The binder covers a patch of loops, with adjoining strands and helices, on a flavodoxin-like domain-containing protein. This surface includes a loop rich in aromatic side chains, a neighbouring run of glycines and a polar stretch near the N-terminus.

Target sequence: MGKIIVIYHSQQYGNTRMLAEALAEGAREAGAEVNLINTNERRVTLEEFLSADGVAIGTPDYFSYVAGTVKTFFDDIYQWDQSGKPVKGKPAVLFFSCGGGGKVRQPFESLAQRFFQQVGETVGSERPISNEAKKKCLALGKELVKNLSKRASKK

Starting binder, a 76-residue minibinder: GVERIAELLDENLPDADDTNSPLEDEIEKLAAGLSQAEKQKVLAEFGKLLEKHAEEGEITDPQSLYQNFKRFLFGQ

Structure prediction before any mutation:
């Protein structure tokens, strides 16, 4: 059984939260223990990050860039890496919400590729959040957990 | 102009959990004709708008939106 943290920035009852919850549901159905963290409410600690086998990262599109608290998450990983902590290379899945166009995708993927091995493709979803978008995020959560199972079976 | 961009932000901000390409595209079109001084006025008006909505509890991370809009408007 793998441990997944789902890191996202959302306003209260926001679109990114809906996607994060669907992703977490998929991961739980696949047998993972899931910890959901809204970075708008608090920062991720080093201990939480190190204990996770896989990470899901979600952001709203805020004027074609990631939310500031998601940027802070990446900056924290950078600082941990600079201090010698073993923080690179975890499998990760990416998702975002937007009003349309999703120009956040490229800079978001660029930030993530510095620290993570991306599993699957980034899921972007326009509002209003559809059942199809939720299904894609549910599947992305399952895909992450399946990746962890493959890693475990290769021991 | 400055005033039209401020109107678009005011009309769309309370309903936006995230920004959208139609809003961004329209602002980008209108901003293309603005001087640096006019862009600074737009940014100041956005800051006032964010402060109002944050005081009302409608926006919980106004700093993220402000910094990202600044980056968007000035191309940094």
């Amino acid at each position: 059984m793998g441990k997944i943290i789902v890191i996202y920035h959302s306003q209260q009852y926001g679109n990114t939260r809906m996607l994060a919850e669907a992703l977490a549901e998929g991961a739980r159905e696949a047998g993972a223990e899931v910890n959901l963290i809204n970075t708008n409410e608090r920062r991720v600690t080093l201990e939480e990050f190190l204990s996770a086998d896989g990470v899901a990262i979600g952001t709203p599109d805020y004027f074609s860039y990631v939310a500031g608290t998601v940027k802070t998450f990446f900056d924290d990983i950078y600082q941990w890496d600079q201090s010698g902590k073993p923080v690179k290379g975890k499998p990760a899945v990416l998702f975002f919400s937007c009003g349309g166009g999703g120009k956040v995708r490229q800079p978001f993927e660029s930030l993530a590729q510095r620290f993570f091995q991306q599993v699957g493709e980034t899921v972007g979803s326009e509002r209003p959040i559809s059942n199809e978008a939720k299904k894609k995020c549910l599947a992305l959560g399952k895909e992450l957990v399946k990746n962890l199972s493959k890693r475990a079976s290769k021991k | 102009g400055v005033e039209r961009i401020a109107e678009l932000l005011d009309e769309n901000l309370p309903d936006a959990d995230d920004t959208n390409s139609p809003l961004e595209d329209e602002i980008e079109k209108l901003a293309a004709g603005l001087s640096q001084a006019e862009k600074q006025k737009v940014l100041a008006e956005f800051g006032k708008l964010l402060e109002k909505h944050a005081e009302e509890g409608e926006i919980t991370d106004p700093q993220s939106l402000y910094q990202n809009f600044k980056r968007f408007l000035f191309g940094q």

At the outset, the binder's loop at positions 17 to 20 and the start of helix 2 lay against target Asn15, Pro60 to Phe63 and Ser97 to Gly101. Helix 4 covered target Tyr62 and Tyr65, while binder Leu9, Phe46, Phe69 and Phe72 gathered around target Phe63. All structures and binding outcomes here were computed, and none was measured.

## Design 1: p.Asp18Glu/p.Asn68Gly

Binder Asp18 hydrogen-bonded to target Asn15, Ser97 and the Gly99 backbone and formed a salt bridge with Arg127. In helix 4, Asn68 bonded to the target backbone at Tyr62 and Val66, amid the aromatic rings. The double mutant scored below the starting design, which remained the running best. Glu18 kept most contacts except the Gly99 bond, but Gly68 only grazed target Phe63. Losing the asparagine's bonds seems the likelier cost, although the mutations were not separated.

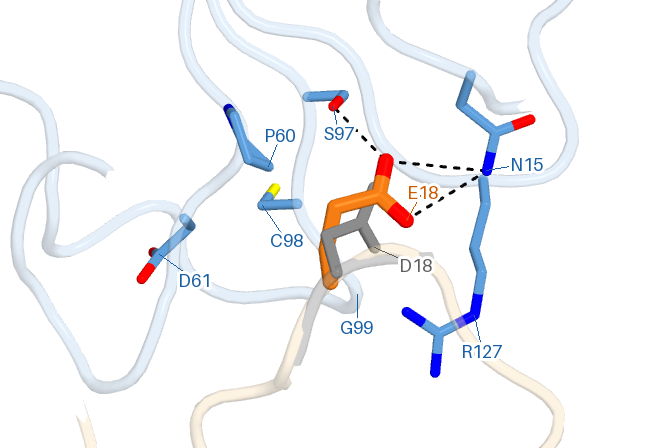
Binder p.Asp18Glu, with the old side chain gray, the new one orange and target residues, including Asn15, Ser97 and Arg127, blue. In every panel, a dashed line is a polar contact in that particular model; a bond that most other predictions lack is treated as absent in the text.

## Design 2: p.Glu24Asp

Glu24, in binder helix 2, rested on target Phe63 and hydrogen-bonded to target Ser64, close to the like charge of target Asp61. The mutant was predicted to bind better and became the running best. Asp24 lost the hydrogen bond and stayed near that charge, while binder Ser21 gained contacts with target Gly101 and Lys103. The shorter side chain may have let the helix settle against the glycine run.

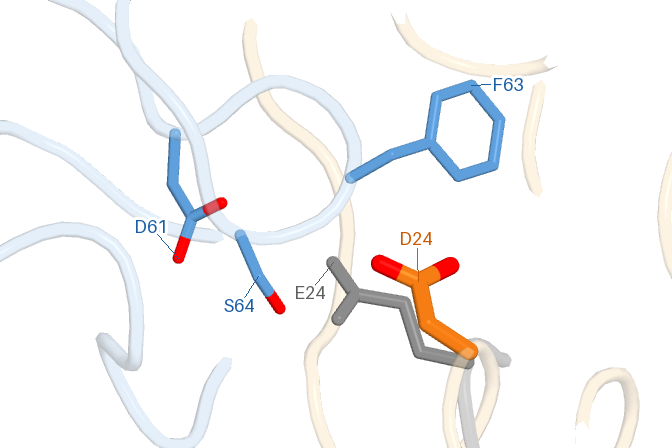
Binder p.Glu24Asp beside target Asp61, Phe63 and Ser64.

## Design 3: p.Asp18Thr/p.Ser21Asp/p.Phe69Leu

Binder Asp18 paired with target Arg127, binder Ser21 bonded to target Asp61, Gly100 and Lys103, and binder Phe69 leaned on target Phe63. With all three replaced, the modelled interaction got stronger, and the set was carried forward.

Thr18 gave up the bonds to target Asn15 and Ser97 but still fitted against Pro60, Ser97 and Cys98, hydrogen-bonding to Gly99 and Arg127. Asp21 added a bond to the target's Gly102 backbone, and Leu69 stayed on Phe63. Backbone amides in glycine-rich loops often accommodate anions, which could favor Asp21 despite nearby target Asp61, but no single mutation can be credited.

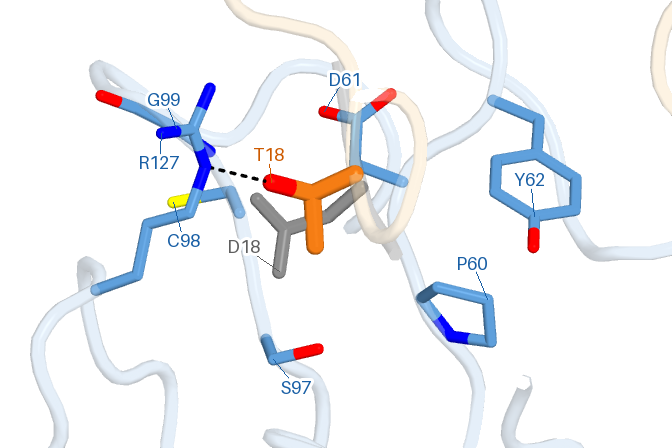
Binder p.Asp18Thr among target Pro60, Ser97, Cys98, Gly99 and Arg127.

## Design 4: p.Thr18Tyr

Binder Thr18 sat against target Pro60, Ser97 and Cys98, bonding to Gly99 and Arg127. Tyrosine here underperformed the running best in silico. It made a hydrogen bond to target Asn15 but lost the threonine's bonds and the Pro60 contact, suggesting that the ring was too large to sit in the same place.

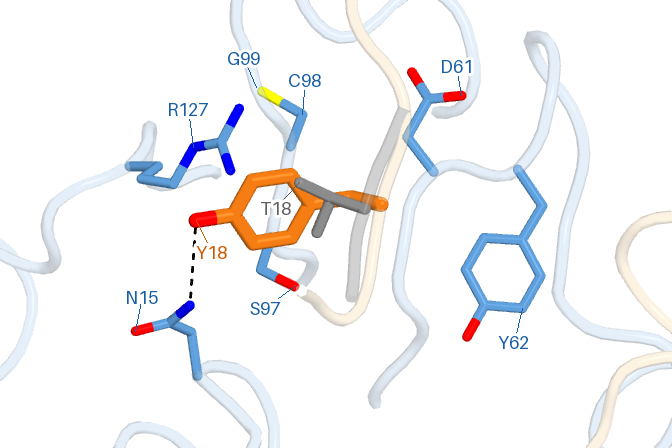
Binder p.Thr18Tyr with target Asn15, Ser97, Cys98, Gly99 and Arg127.

## Design 5: p.Thr18Glu/p.Thr19Gln/p.Leu65Phe

Binder Thr18 bonded to target Gly99 and Arg127, the Thr19 hydroxyl engaged the target backbone at Asp61 and Phe63, and binder Leu65 touched target Tyr62. This combination scored far below the running best. Glu18 bonded to target Asn15 and Ser97 instead, Gln19 kept only the hydrogen bonds made by its main chain, and Phe65 remained on Tyr62. The loop changes look the more probable cause.

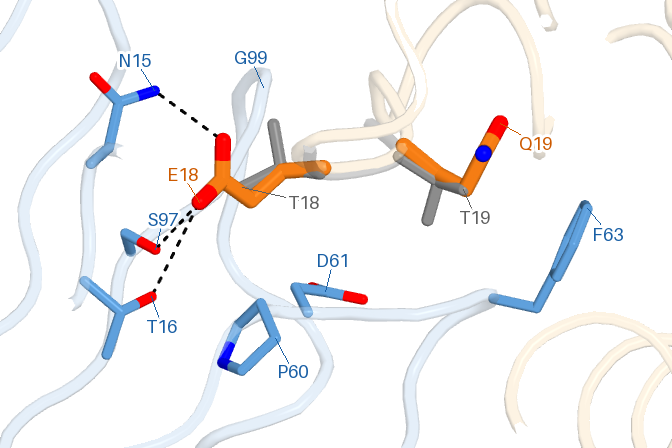
Binder p.Thr18Glu/p.Thr19Gln with target Asn15, Asp61, Phe63 and Ser97.

## Design 6: p.Leu23Lys

Leu23, in binder helix 2, only brushed target Phe63. The lysine variant was expected to be a weaker binder. Lys23 found no lasting partner, and binder Asp24 lost its bonds to target Ser64, although binder Asp17 gained bonds to target Ser10, Gln11 and Thr16. The leucine may help position helix 2, an indirect role that the contacts cannot confirm.

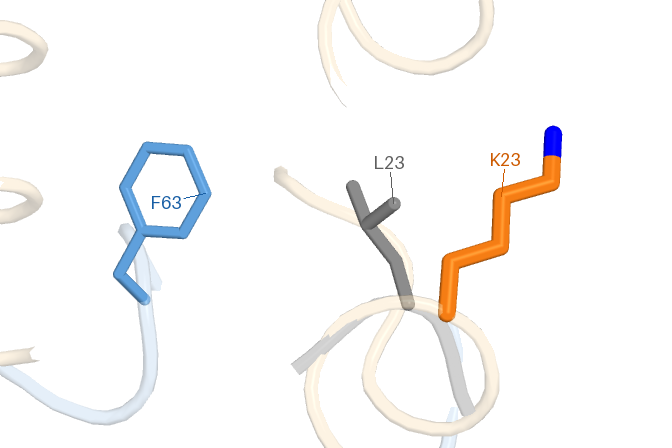
Binder p.Leu23Lys near target Phe63.

## Design 7: p.Asn20Arg/p.Leu23Ala/p.Leu69Asp

Binder Asn20 lay on target Gly99, while binder Leu69 and, marginally, Leu23 met target Phe63. The triple mutant was predicted to bind far worse. It could not be placed reliably on the target, so its contacts are unknown. A carboxylate in the hydrophobic cluster around Phe63 is a plausible culprit, though either other mutation could have contributed.

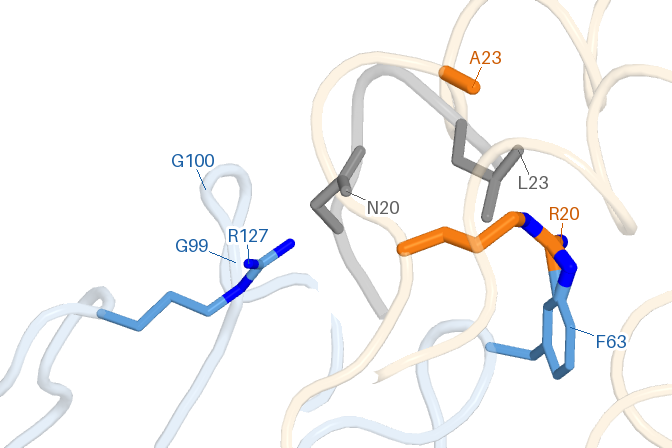
Binder p.Asn20Arg/p.Leu23Ala with target Phe63, Gly99, Gly100 and Arg127.

## Design 8: p.Thr19Ser

Binder Thr19 paired its main chain with target Asp61 and Gly99, bonded through its hydroxyl to the Asp61 and Phe63 backbone, and pressed against Phe63. On removal of its methyl group, the modelled interaction got much weaker. Ser19 made the same contacts, so these do not explain the drop. Perhaps the methyl fills a small space or holds the hydroxyl in its bonding orientation.

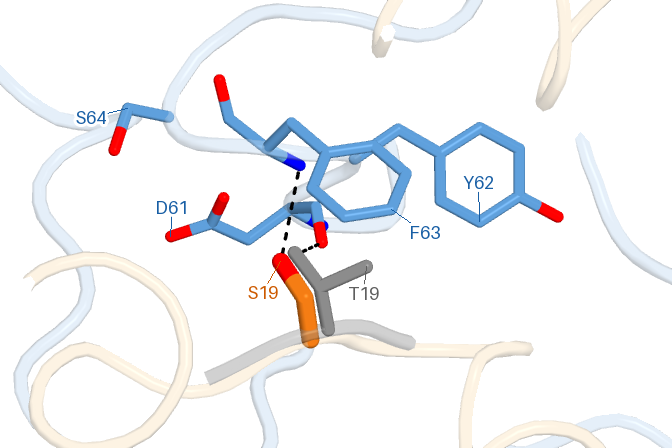
Binder p.Thr19Ser against target Asp61, Tyr62, Phe63 and Ser64.

## Design 9: p.Thr18Ile/p.Asp21Ser/p.Leu69Phe

Binder Thr18 nestled against target Pro60, Ser97 and Cys98, binder Asp21 lined target Gly100 to Lys103, and binder Leu69 met target Phe63. The design, which restored the starting residues at 21 and 69, scored far below the running best. Ile18 touched only target Arg127, Ser21 kept only its main-chain bond to Gly100, and Phe69 stayed on Phe63. A looser hold on both ends of the glycine run probably mattered.

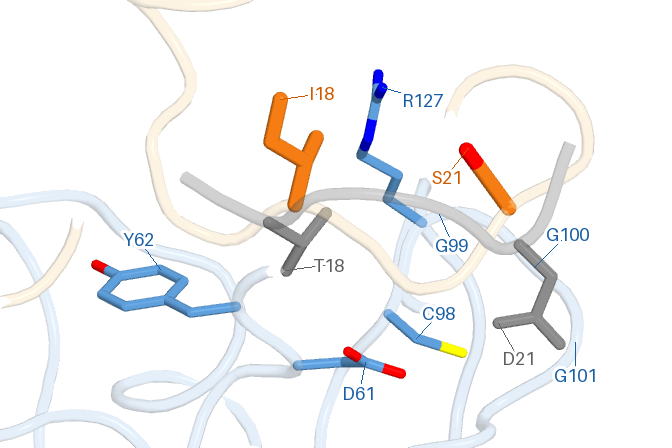
Binder p.Thr18Ile/p.Asp21Ser with target Cys98 to Gly101 and Arg127.

## Design 10: p.Thr19Arg

The hydroxyl of binder Thr19 bonded to the target backbone at Asp61 and Phe63. With arginine, the design was expected to be a much weaker binder. Arg19 lay against target Tyr62 and Phe63 without those bonds, and neighbouring Thr18 lost its hold on target Pro60 and Gly99. The long side chain appears to have unsettled the binder loop.

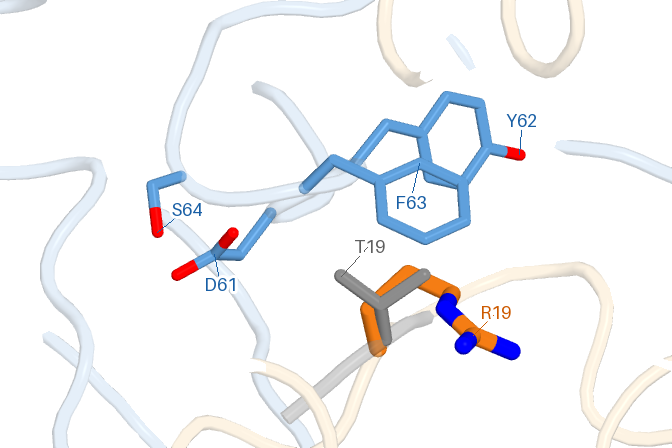
Binder p.Thr19Arg beside target Asp61, Tyr62 and Phe63.

## Design 11: p.Ala16Glu/p.Asp17Glu

Binder Ala16 had only a glancing contact with target Gln11, whereas binder Asp17 bonded to both the side chain and backbone of target Asn15. The pair of glutamates underperformed in silico. Glu16 skimmed target Tyr13 and Gly14, and Glu17 reached target Ser10, Gly14 and Pro60 but lost the Asn15 side-chain bond. Aspartate's reach may suit this spot better, or the added charge may have been unfavorable.

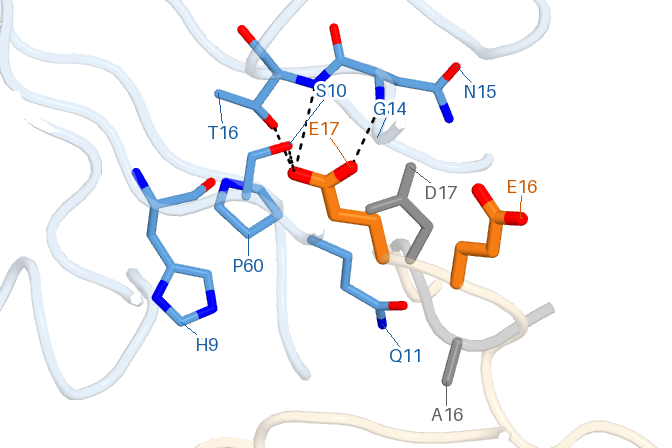
Binder p.Ala16Glu/p.Asp17Glu with target Ser10, Gln11, Gly14, Asn15 and Pro60.

## Design 12: p.Asn68Tyr

Binder Asn68 reached among target Tyr62, Phe63 and Tyr65 to bond with the backbone of Tyr62 and Val66. The tyrosine mutant was predicted to bind far worse, and no dependable arrangement of the complex emerged. A bulky ring presumably can neither fit this space nor reproduce the amide's paired donor and acceptor.

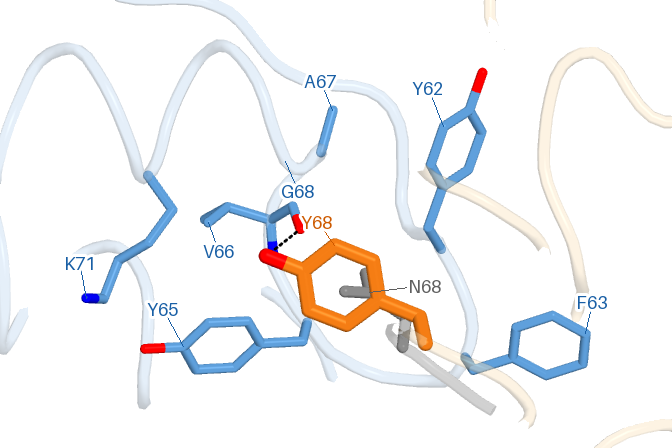
Binder p.Asn68Tyr with target Tyr62, Phe63, Tyr65 and Val66.

## Design 13: p.Asp61Ser/p.Asn68Phe

The binder's own Asp61 hydrogen-bonded to target His9, and binder Asn68 held the backbone of the target's aromatic loop. Replacing both gave a design that scored far below the running best, with its position on the target uncertain. The resemblance to design 12 points to the ring at 68, leaving the effect of Ser61 unresolved.

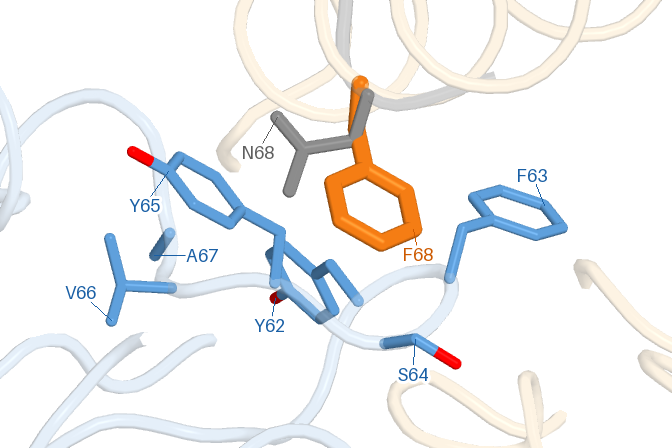
Binder p.Asn68Phe, laid onto the earlier design's pose, with target Tyr62 to Ala67.

## Design 14: p.Asp24Asn/p.Leu65Gln

Binder Asp24 contacted target Phe63 and Ser64 while sitting near the negative charge of target Asp61, and binder Leu65 rested on target Tyr62. This design outperformed the running best in silico, and both mutations were kept.

Asn24 still touched Phe63 and bonded to the Ser64 side chain, and Gln65 stayed on Tyr62. Nearby contacts shifted, with binder Asp17 gaining a bond to target Gln11 and binder Asn68 leaving target Phe63. Relief of charge repulsion at 24 is an attractive explanation, but neither mutation was tried alone.

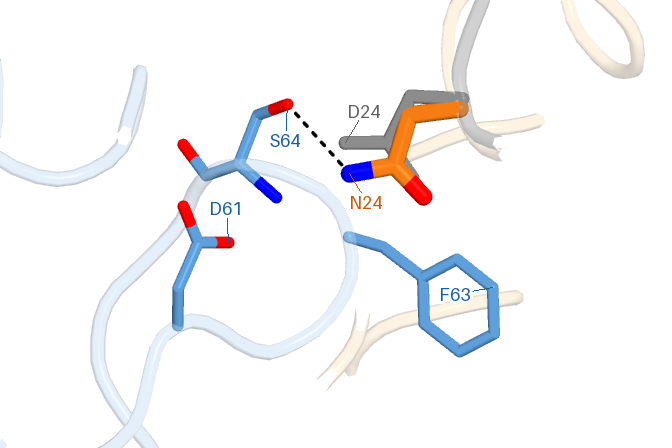
Binder p.Asp24Asn beside target Asp61, Phe63 and Ser64.

## Design 15: p.Asn20Leu

In the binder loop, Asn20 lay against target Gly99. The modelled interaction got much weaker with leucine. Leu20 kept that contact, but binder Asp17 lost its bond to target Gln11, and binder Thr18 lost its contact with target Pro60 and its main-chain bond to Arg127. Asparagine tolerates turn conformations that leucine disfavors, so it may be shaping the loop for its neighbours.

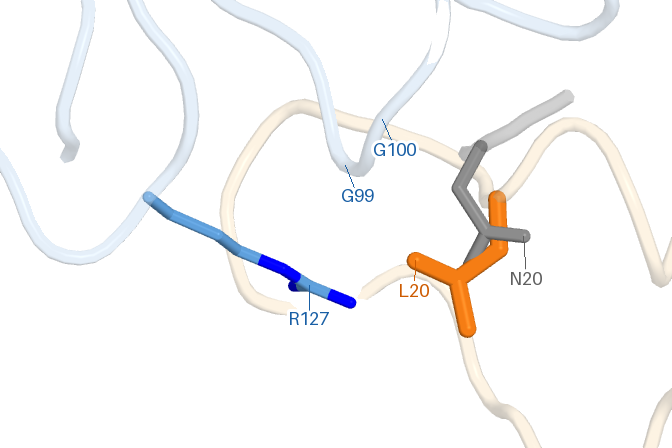
Binder p.Asn20Leu near target Gly99, Gly100 and Arg127.

## Design 16: p.Gln65Arg/p.Asn68Tyr

Binder Gln65 and Asn68 both touched target Tyr62, with Asn68 also bonding to the target backbone there and at Val66. The mutant was expected to be a far weaker binder and had no trustworthy docked position. Tyr68 alone had done the same in design 12, so it probably suffices as an explanation, and little can be inferred about Arg65.

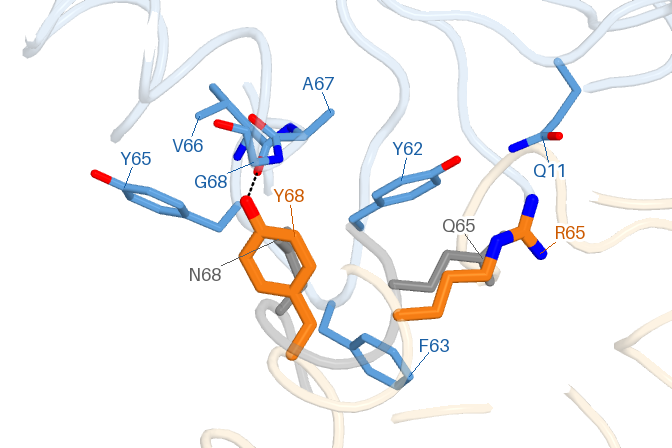
Binder p.Gln65Arg/p.Asn68Tyr with target Gln11, Tyr62, Tyr65 and Val66.

## Design 17: p.Asp25Gln/p.Ser64Trp

Binder Asp25 formed a salt bridge with target Lys103, and the binder's Ser64 bonded to the backbone of target Gly68. The design scored about level with the running best and was not adopted. Gln25 had no persistent target contact, while Trp64 spread over target His9, Gly68 and Thr69. New packing may have offset the lost polar contacts, or neither change mattered much.

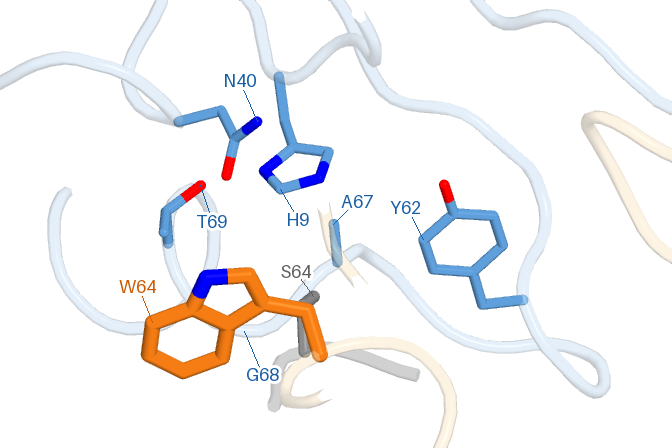
Binder p.Ser64Trp with target His9, Gly68 and Thr69.

## Design 18: p.Asp25Asn/p.Ile59Phe

Binder Asp25 was paired with target Lys103, and binder Ile59, in the loop before helix 4, scarcely reached target Gln11. Together the mutations underperformed by a wide margin in silico. Asn25 kept a hydrogen bond to Lys103, and Phe59 settled against Gln11, which lost its bond to the main chain of binder Thr60. Since design 17 lost the salt bridge without a net penalty, suspicion falls on Phe59, though Trp64 may have compensated there.

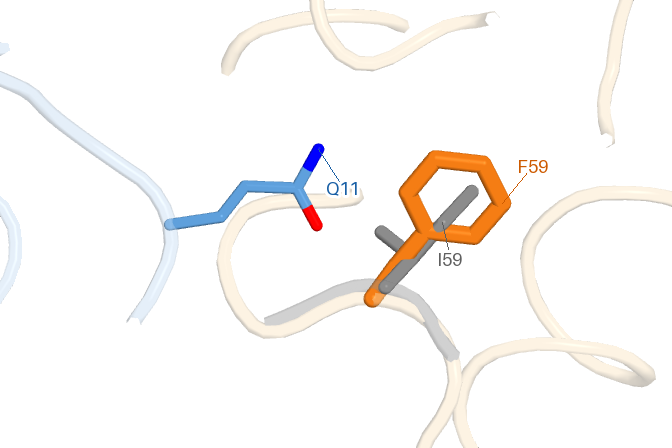
Binder p.Ile59Phe beside target Gln11.

## Design 19: p.Thr19Tyr/p.Asp21Ser

Binder Thr19 bonded to the target backbone at Asp61 and Phe63, as binder Asp21 did at Gly102 and Lys103. The double mutant was predicted to bind far worse. Both positions kept their main-chain pairing but lost those side-chain bonds, with Tyr19 lying against target Tyr62 and Phe63. Extra aromatic contact apparently could not replace the polar fit, although the cost cannot be divided between the mutations.

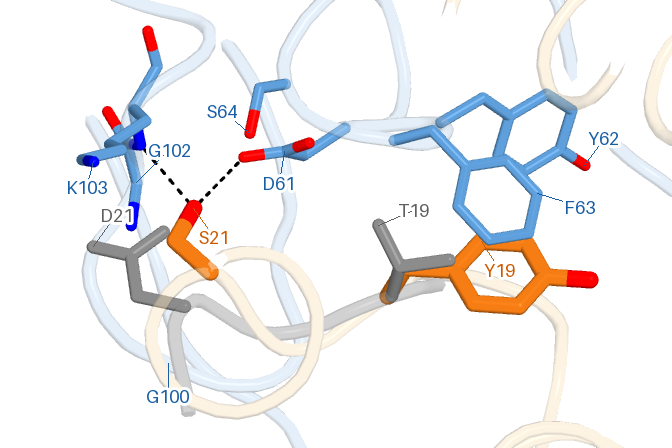
Binder p.Thr19Tyr/p.Asp21Ser with target Asp61, Tyr62, Phe63, Gly102 and Lys103.

## The overall best and what the target favors

Design 14 was the overall best and was predicted to bind far better than the start, from which it differed by p.Asp18Thr/p.Ser21Asp/p.Glu24Asn/p.Leu65Gln/p.Phe69Leu.

Final binder: GVERIAELLDENLPDADTTNDPLNDEIEKLAAGLSQAEKQKVLAEFGKLLEKHAEEGEITDPQSQYQNLKRFLFGQ

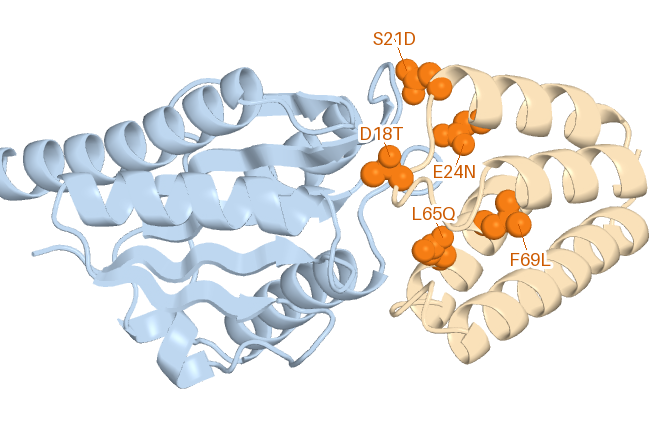
The whole final complex, with the target pale blue, the binder pale orange and side chains that differ from the start as orange spheres.

The predictions favor compact polar side chains that hydrogen-bond to this target's exposed backbone. The clearest cases are binder Thr19, where even serine was costly, and Asn68, where every design with a replacement fell behind. Single mutations also support Thr18 over tyrosine and Asn20 over leucine. Binder Asp17 against target Asn15 and binder Asp21 along the glycine run fit the same pattern, though their evidence comes from combined mutations.

Around target Phe63, the favored design keeps a hydrophobic cluster of binder Leu9, Phe46, Leu69 and Phe72, with Leu23 at its edge. Binder position 24 appears to prefer a short side chain, possibly a neutral one given nearby target Asp61, and position 65 accepts glutamine against target Tyr62. The predictions argue against long or aromatic side chains at binder positions 18, 19 and 68, against lysine at 23 and, less certainly, against a charge at 69 or a ring at 59.